User: The target is a response regulator transcription factor from Ignavibacteria bacterium.

Target sequence: MKKVLIADDNKYMLDALQEIIQIGGYRAEVADVDRPFKLSNELPDLILMDIKMSGKDGRVICRELKSKLKTKNIPIILLSASHQLHDSALEAGADDFMAKPFSMNELLEKINNLLIKK

Starting nanobody, numbered sequentially along the chain: QVQLQESGGGLVQAGGSLTLSCAVSGLSANIFMLGWFRQAPGKEREFVAAILLIGTKTYYTDSVKGRFTISRDNAKNTVFLQMNSLKPEDTAVYYCAALTLASISNIGNSKAIDYWGQGTQVTVSS

Here is the predicted structure of the unmutated complex.
Amino acid sequence: MKKVLIADDNKYMLDALQEIIQIGGYRAEVADVDRPFKLSNELPDLILMDIKMSGKDGRVICRELKSKLKTKNIPIILLSASHQLHDSALEAGADDFMAKPFSMNELLEKINNLLIKK
Amino acid sequence: QVQLQESGGGLVQAGGSLTLSCAVSGLSANIFMLGWFRQAPGKEREFVAAILLIGTKTYYTDSVKGRFTISRDNAKNTVFLQMNSLKPEDTAVYYCAALTLASISNIGNSKAIDYWGQGTQVTVSS
């Protein structure tokens, strides 16, 4: 079962995203966003990450993950309330970008496309 | 289009109970939460309770926990707010709202919510 890591500091968003991921047939894991971001030794198969998180920028974290041999191949989808952040998200190395609002099927389609490719 | 119609408001004595209903139609695939907000005279609209449409989770502001219960009837597309042990400070216009994932990200800011009912008055006398 593929594992999807969710990084978001909003409890309502986390609950909604966990339900969407589980309906899609994936295992959901929630990142600890109250500390400096780090991955466990069991790497996820895909990362969903909000750009704006409690004093952190998901684009910075994305660039860091893509710079490391161990994590550079993990697909990353960046989420934002603004379409205007699309180009900067891709420039940061994100594999895809999703502007809010979106439907469950729109998110699951992007996740599936990234998990069956590469 | 999402349409929301509240009912069940009225005048009730302190300690009493009321059930509010919200008839919901036209839900789009990007609506993930339904909720209740209230606005007391001279105050901003504030969050009261919400229910996640996928799954079973419910949420309450601290001042109503243990007294109010949000629920839904999927067959009738209706959301309910059971209000028990009512206090004069619960006096407000109560609004039903529909929330996208963008609205959920900022639920404490009523300006982030685009879909509202017309409201129903609840008055709690001492």
């Amino acid at each position: 079962m593929k594992k999807v890591l969710i990084a978001d500091d909003n409890k309502y968003m986390l609950d909604a995203l966990q339900e969407i991921i589980q309906i899609g047939g994936y295992r959901a894991e929630v990142a600890d966003v109250d500390r400096p971001f780090k991955l466990s030794n069991e790497l996820p198969d895909l990362i969903l990450m909000d750009i704006k998180m409690s004093g952190k920028d998901g684009r910075v974290i994305c660039r860091e993950l893509k710079s490391k041999l161990k994590t550079k191949n993990i697909p990353i989808i960046l989420l934002s309330a603004s379409h205007q952040l699309h180009d900067s998200a891709l420039e940061a190395g994100a594999d895809d970008f999703m502007a809010k609002p979106f439907s469950m099927n729109e998110l699951l389609e992007k996740i599936n496309n990234l998990l069956i490719k590469k | 289009q999402v349409q929301l119609q509240e009912s069940g408001g009225g005048l009730v004595q302190a300690g009493g109970s009321l059930t509010l209903s919200c008839a919901v139609s036209g839900l789009s695939a990007n609506i993930f939460m339904l909720g209740w907000f209230r606005q007391a005279p001279g105050k901003e609209r504030e969050f009261v309770a919400a229910i996640l449409l996928i799954g079973t989770k419910t949420y309450y502001t601290d001042s109503v926990k243990g007294r109010f219960t949000i629920s839904r009837d999927n067959a009738k597309n209706t959301v309910f707010l059971q209000m028990n042990s009512l206090k004069p400070e619960d006096t407000a216009v109560y609004y039903c709202a529909a929330l996208t994932l963008a609205s959920i990200s900022n639920i404490g800011n009523s300006k982030a919510i685009d879909y509202w009912g017309q409201g129903t008055q609840v008055t709690v006398s001492s």

Expert: All structures and binding effects here are computed predictions, not experimental measurements.

User: The first variant makes Phe32Asn and Tyr59Ile in the binder. Phe32, in CDR1, rests against target Ile20, Ser103 and Met104. Tyr59, in CDR2, lies on target Tyr12 and hydrogen-bonds to Asp15. What happens?

Expert: The pair is expected to hurt badly, so the starting design remains the running best. The variant cannot be placed reliably. Losing both rings and a hydrogen-bonding hydroxyl probably costs too much, though the edits cannot be judged separately.

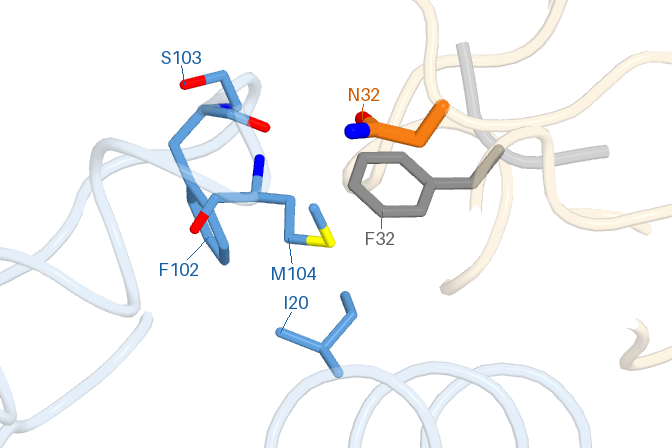
Phe32Asn near target Ile20, Phe102, Ser103 and Met104, with the old side chain gray, the new one orange and target residues blue. Throughout, dashed lines are the polar contacts of just the one model drawn; the text follows the consensus of the predictions, so the two can differ.

User: What about Ile54Ser with Ser105Gln? Ile54 contacts target Glu19 and Ile20, while Ser105, in CDR3, hydrogen-bonds to target Lys100 and, through its backbone, to Asn10.

Expert: Predicted binding is about the same, and neither edit is kept. Ser54 and binder Thr56 hydrogen-bond to target Glu19, while Gln105 preserves the old bonds and reaches target Met13. These gains may offset lost packing, including that of binder Leu52 against target Asp15 and Ala16.

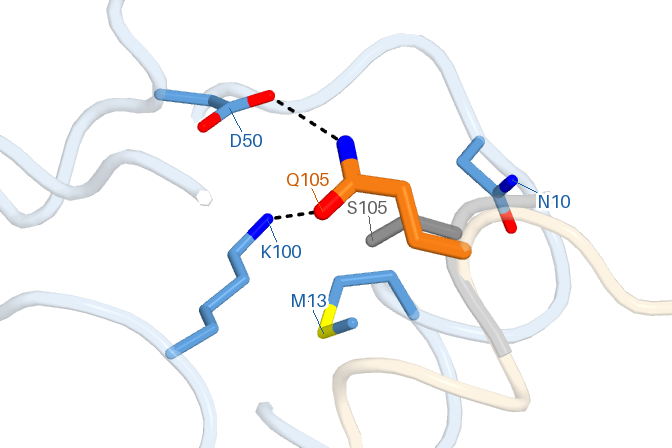
Ser105Gln with target Asn10, Met13, Asp50 and Lys100.

User: Next come Asn30Asp, Gly55Tyr and Thr100Ile. Asn30 grazes target Pro101, Phe102 and Ser103, Gly55 brushes target Glu19, and Thr100 sits against target Pro101.

Expert: This variant is far less likely to bind, by the model, and is dropped. Its position on the target is uncertain. A ring in place of glycine might crowd the interface or strain CDR2, but any of the edits could be responsible.

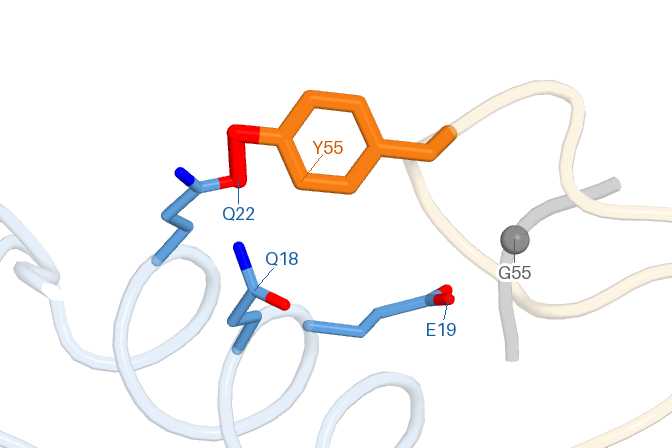
Gly55Tyr beside target Gln18, Glu19 and Gln22.

User: And Ala29Gly, Lys57Asp and Tyr59Leu? Ala29 skims target Ser103, Lys57 forms a salt bridge with target Asp15, and Tyr59 bonds to that same aspartate while touching Tyr12.

Expert: The result is expected to be a much weaker binder, so the start stays. No dependable arrangement emerges. Plausibly, target Asp15 loses its hydrogen-bond partner and faces a repelling charge where it had an attracting one.

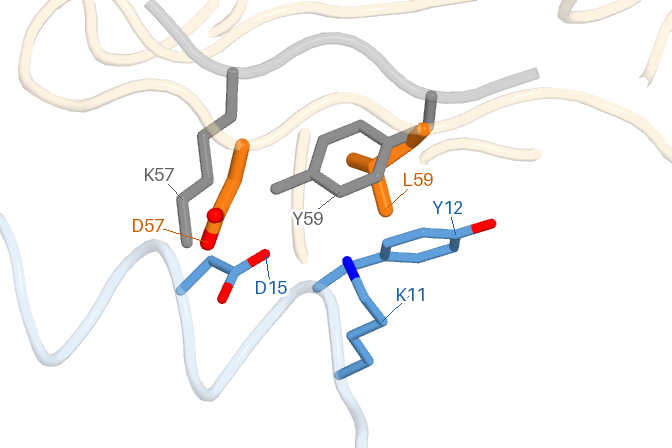
Tyr59Leu and Lys57Asp near target Lys11, Tyr12 and Asp15.

User: How do Phe32Leu and Leu52Glu fare? Phe32 covers target Ile20, Ser103 and Met104, and Leu52 lies against target Asp15 and Ala16.

Expert: They are expected to hurt greatly and are discarded. The model finds no convincing fit. Glu52 would bring negative charge beside target Asp15, and leucine may fill the space of the Phe32 ring poorly.

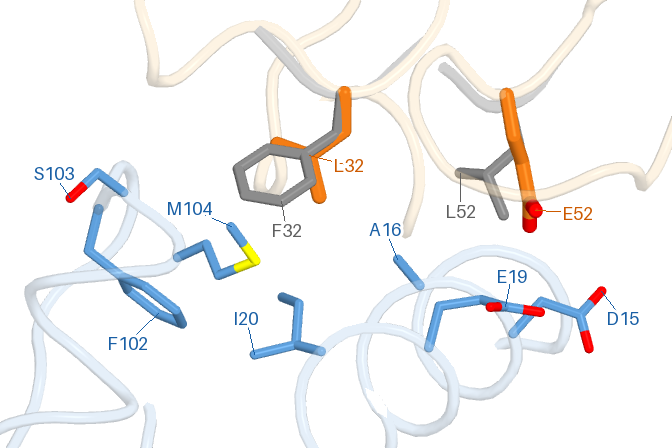
Phe32Leu and Leu52Glu laid onto the earlier design's pose, with target Asp15, Ala16, Glu19, Ile20, Phe102, Ser103 and Met104.

User: Suppose Lys57Leu removes the salt bridge to target Asp15, and Ile104Val shortens a CDR3 side chain touching target Tyr12.

Expert: That is expected to give a weaker binder, and the start is retained. The new contacts are uncertain. Leucine cannot pair with a charge and valine offers less nonpolar surface, so either could contribute.

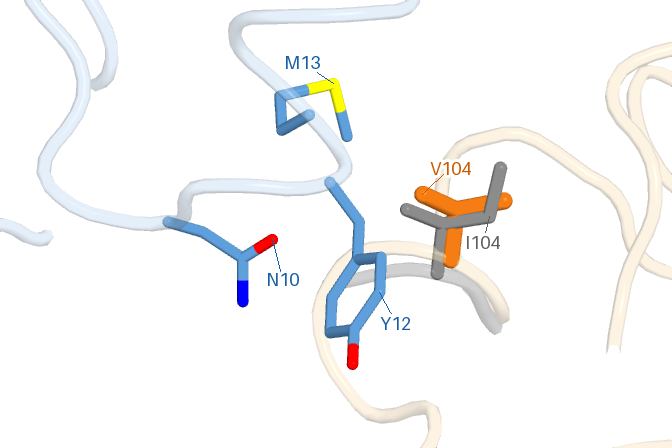
Ile104Val near target Asn10, Tyr12 and Met13.

User: What of Asn30Gln and Asn106His? Asn30 only just reaches target Pro101, Phe102 and Ser103, and Asn106 has no lasting target contact.

Expert: Together they are expected to help greatly, and this variant becomes the running best. Gln30 settles against target Pro101 and Phe102, while His106 makes no consistent contact. Glutamine's extra methylene probably closes a gap, although an indirect effect of histidine is possible.

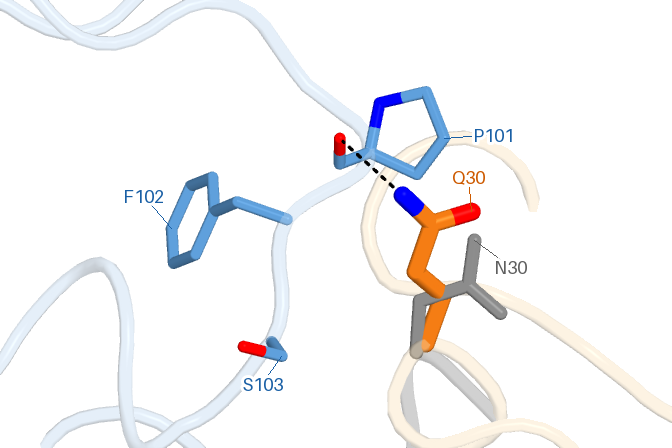
Asn30Gln with target Pro101, Phe102 and Ser103.

User: On that design, what do Ala29Pro and Leu34Met do? Ala29 now brushes target Phe102, Ser103 and Met104, and Leu34 has no stable contact with the target.

Expert: They are expected to make little difference and are not carried forward. Pro29 grazes the same residues, and Met34 adds no contact. Both positions seem peripheral enough to tolerate these replacements.

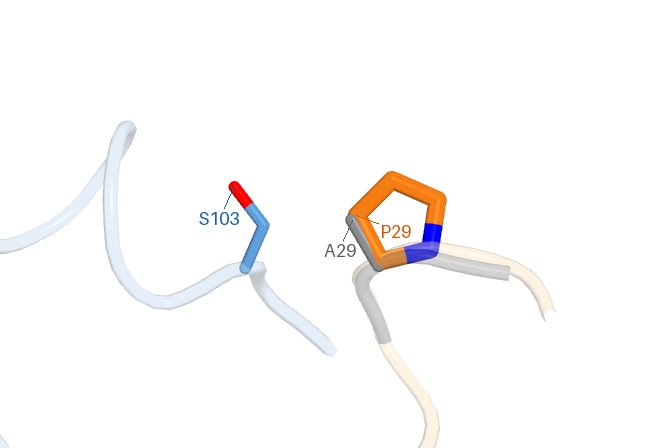
Ala29Pro beside target Ser103.

User: Consider Leu52Met, Ile54Leu and Thr100Ser. Leu52 meets target Asp15 and Ala16, Ile54 now spans target Glu19, Ile20 and Ile23, and Thr100 leans on target Pro101.

Expert: By the model, this variant is less likely to bind, so the running best holds. Met52 keeps the same partners and Leu54 adds target Met104, but Ser100 hardly reaches target Pro101. Threonine's methyl group may matter there, though the other edits could also fit less well.

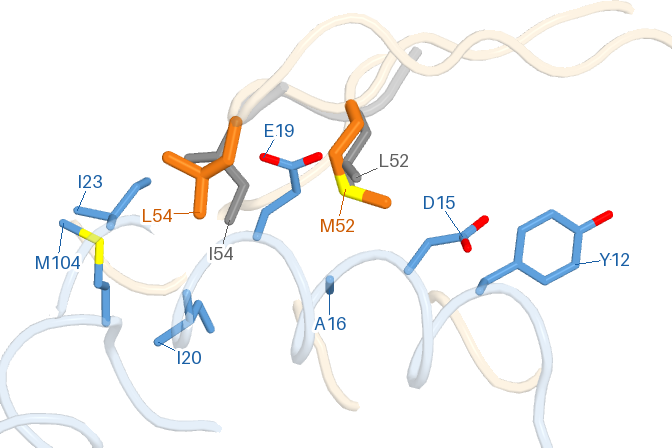
Ile54Leu and Leu52Met with target Tyr12, Asp15, Ala16, Glu19, Ile20, Ile23 and Met104.

User: How about Gln30Thr, Phe32Tyr and Leu101Trp? Gln30 touches target Pro101 and Phe102, Phe32 touches target Ile20, Ser103 and Met104, and Leu101 nestles against target Met13 and Phe102.

Expert: A much weaker binder is expected, and the edits are dropped. Yet Thr30 keeps its partners, Tyr32 hydrogen-bonds to the backbone of target Ser103 and Met104, and Trp101 bonds to the backbone of target Phe102 while spreading to Ala16, Ile20, Lys100 and Pro101. The contacts do not explain the loss, though crowding or the cost of burying polar groups might.

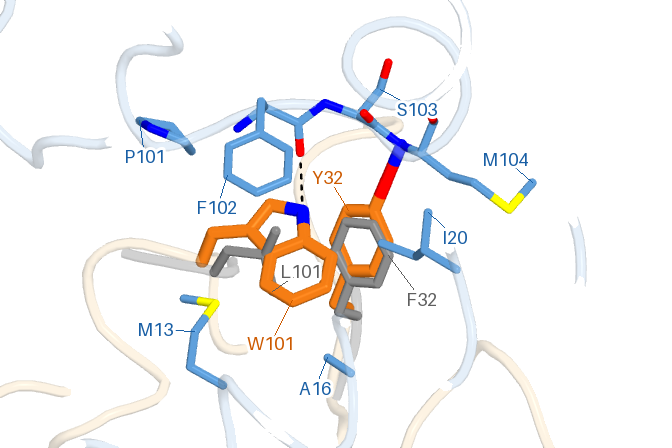
Leu101Trp and Phe32Tyr among target Met13, Ala16, Ile20, Pro101, Phe102, Ser103 and Met104.

User: What follows from Gly55Pro and Tyr59Pro? Gly55 lightly touches target Glu19, and Tyr59 engages target Tyr12 and Asp15.

Expert: These are expected to hurt severely and are left behind. No trustworthy complex is predicted. Proline restricts the backbone and lacks an amide hydrogen, so it may distort CDR2, besides removing the tyrosine's ring and hydroxyl.

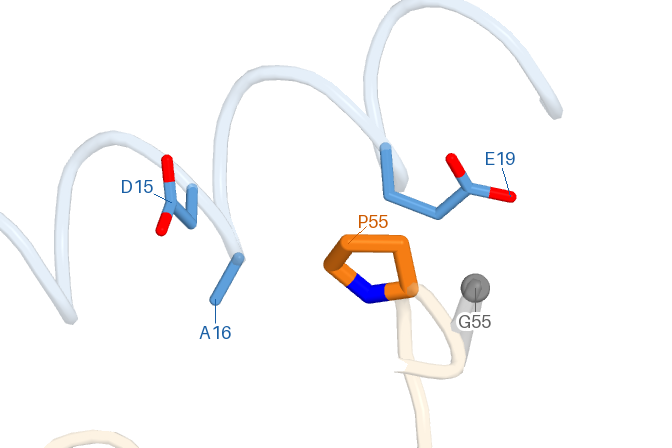
Gly55Pro near target Asp15, Ala16 and Glu19.

User: And Gly55Ile with Leu101Phe? Gly55 sits at the edge of target Glu19, and Leu101 contacts target Met13 and Phe102.

Expert: Binding is far less likely, by the model, so neither is adopted. Ile55 meets target Ala16, Glu19 and Ile20, and Phe101 adds target Lys100 and Pro101. However, binder Phe32 leaves target Ile20, Ser103 and Met104 for Ala16. The added bulk seems to push that ring off its patch.

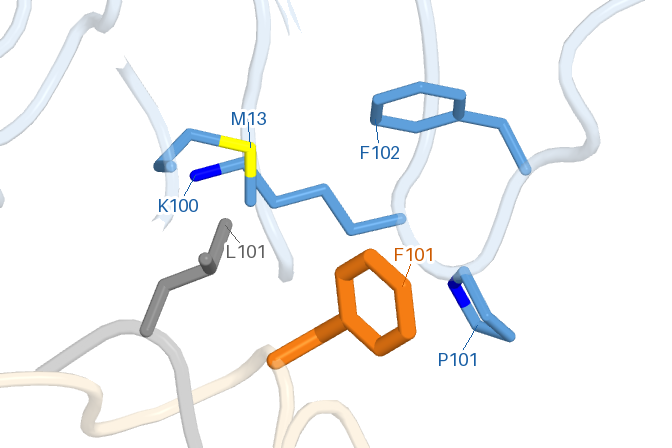
Leu101Phe with target Met13, Lys100, Pro101 and Phe102, the old binder laid onto the new pose.

User: Another variant combines Gly55Tyr, Thr100Ser and Leu101Val. The old residues respectively graze target Glu19, rest on target Pro101, and meet target Met13 and Phe102.

Expert: It is expected to be a far weaker binder and is set aside. The nanobody shifts, with Tyr55 lying along target Gln18, Glu19 and Gln22 and hydrogen-bonding to the latter two. Ser100 forms a backbone bond with target Met104, Val101 moves to target Ser103, and binder Gln30 loses target Pro101 and Phe102. The new polar contacts apparently cannot replace the original packing.

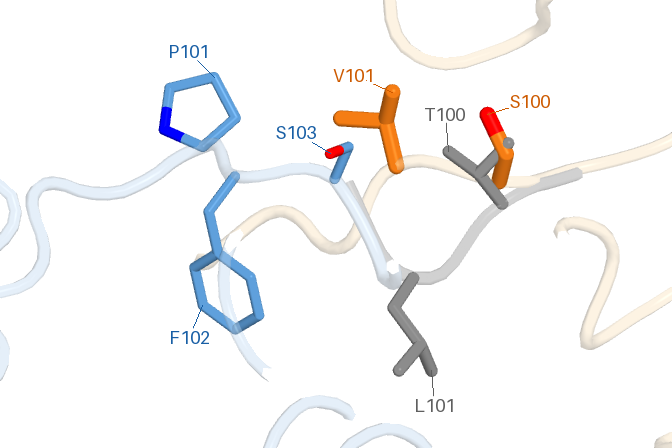
Leu101Val and Thr100Ser with target Pro101, Phe102 and Ser103, the old binder laid onto the new pose.

User: What about Gln30Asn, Phe32Met and Gly55Thr? Gln30 lies on target Pro101 and Phe102, Phe32 on target Ile20, Ser103 and Met104, and Gly55 just reaches target Glu19.

Expert: Expect these to hurt substantially, leaving the running best unchanged. Asn30 has no steady partner, Met32 touches target Ala16 and Ile20, and Thr55 only skims target Glu19 and Gln22. Binder Met33 also loses target Tyr12. CDR1 letting go of the target's 101–104 stretch is a likely cause.

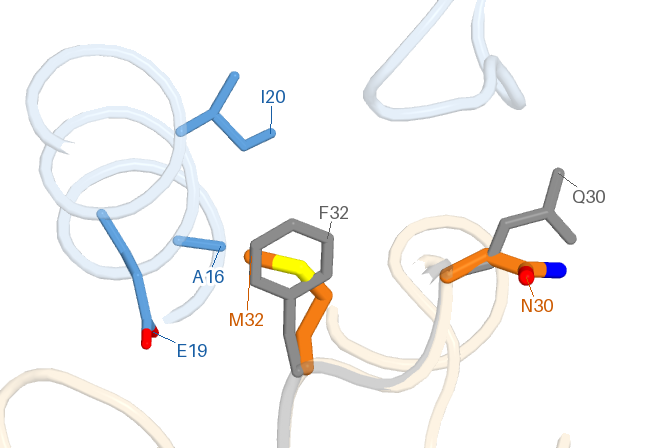
Phe32Met and Gln30Asn with target Ala16, Glu19 and Ile20, the old binder laid onto the new pose.

User: Now take Ala29Pro, Gln30Tyr and Lys111Gly. Ala29 brushes target Phe102, Ser103 and Met104, Gln30 contacts target Pro101 and Phe102, and Lys111 has no regular target partner.

Expert: This combination is expected to help, and all its edits enter the new running best. Tyr30 covers target Pro101, Phe102, Ser103 and Glu106, hydrogen-bonding to the glutamate. Pro29 remains marginal and Gly111 adds no contact. The tyrosine's broad ring and long reach are the likeliest explanation, though no variant tests it alone.

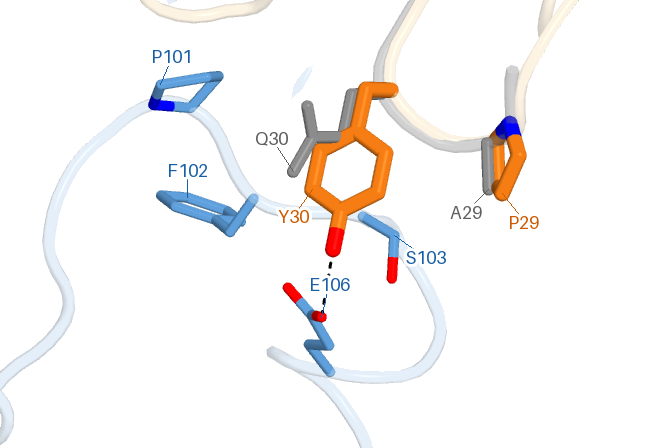
Gln30Tyr and Ala29Pro with target Pro101, Phe102, Ser103 and Glu106.

User: From there, what do Ile54Leu and Leu101Val do? Ile54 lies across target Glu19, Ile20 and Ile23, and Leu101 against target Met13 and Phe102.

Expert: They make binding much less likely, by the model, and are not kept. Leu54 loses target Ile20 but gains a backbone bond to Glu19. Val101 retains its partners, while binder Thr100 and Ala102 lose target Pro101 and Lys100, respectively. The shorter valine may seat CDR3 less well, though the leucine could share the blame.

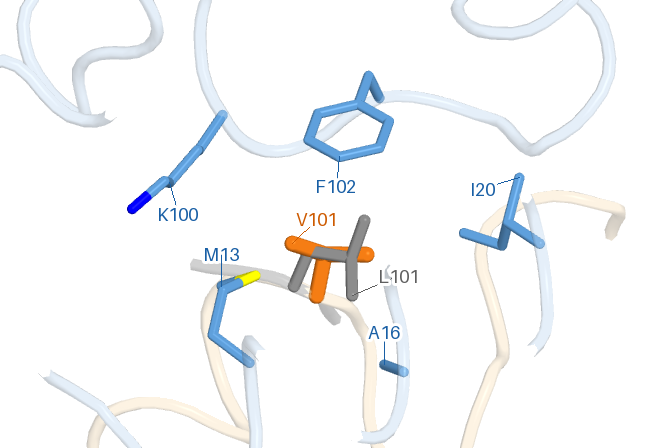
Leu101Val with target Met13, Ala16, Ile20, Lys100 and Phe102.

User: And Pro29Leu, Tyr30Ile and Tyr59Phe? Pro29 grazes target Ser103 and Met104. Tyr30 covers target Pro101 through Ser103 and bonds to Glu106, while Tyr59 touches target Tyr12 and bonds to Asp15.

Expert: The variant is expected to be a much weaker binder and is dropped. Leu29 stays marginal, Ile30 keeps only target Pro101 and Phe102, and Phe59 touches target Tyr12 and Asp15 without a hydrogen bond. Losing both hydroxyl-to-carboxylate bonds probably contributes, along with reduced packing.

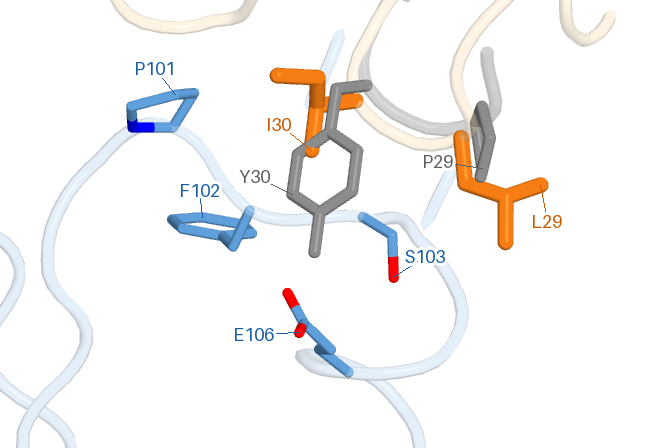
Tyr30Ile and Pro29Leu with target Pro101, Phe102, Ser103 and Glu106.

User: Which design comes out best, and what does this target want?

Expert: The best carries Ala29Pro, Asn30Tyr, Asn106His and Lys111Gly relative to the start. It is expected to be a much stronger binder, with a confidently predicted interface.

Final sequence: QVQLQESGGGLVQAGGSLTLSCAVSGLSPYIFMLGWFRQAPGKEREFVAAILLIGTKTYYTDSVKGRFTISRDNAKNTVFLQMNSLKPEDTAVYYCAALTLASISHIGNSGAIDYWGQGTQVTVSS

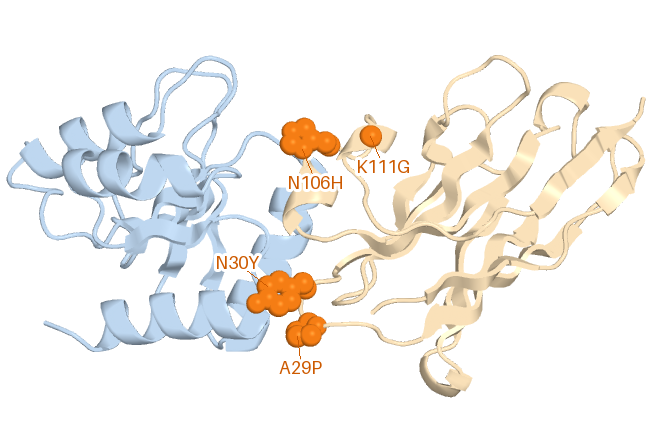
The whole final complex, with the target pale blue, the binder pale orange and side chains that differ from the start as orange spheres.

Because edits always come in groups, preferences at single positions are inferences. At binder position 30, the predictions favor a side chain long enough to lie on target Pro101 and Phe102, especially a tyrosine that also bonds to target Glu106. They favor Phe32 over target Ile20 and Met104, and Leu101 against target Met13 and Phe102, where both larger and smaller replacements appear only in weaker variants.

Target Asp15 appears to want Lys57's positive charge and Tyr59's hydroxyl, with nonpolar Leu52 alongside. Binder Met33, Tyr59, Ile104 and Ile107 surround target Tyr12, while Thr100 and Ala102 rest on target Pro101. There seems to be some freedom at binder positions 29, 34 and 105, and position 54 accepts serine in one variant.

The predictions argue against acidic residues near target Asp15, any replacement tried for binder Gly55, and extra bulk that adds contacts while displacing the existing nonpolar fit.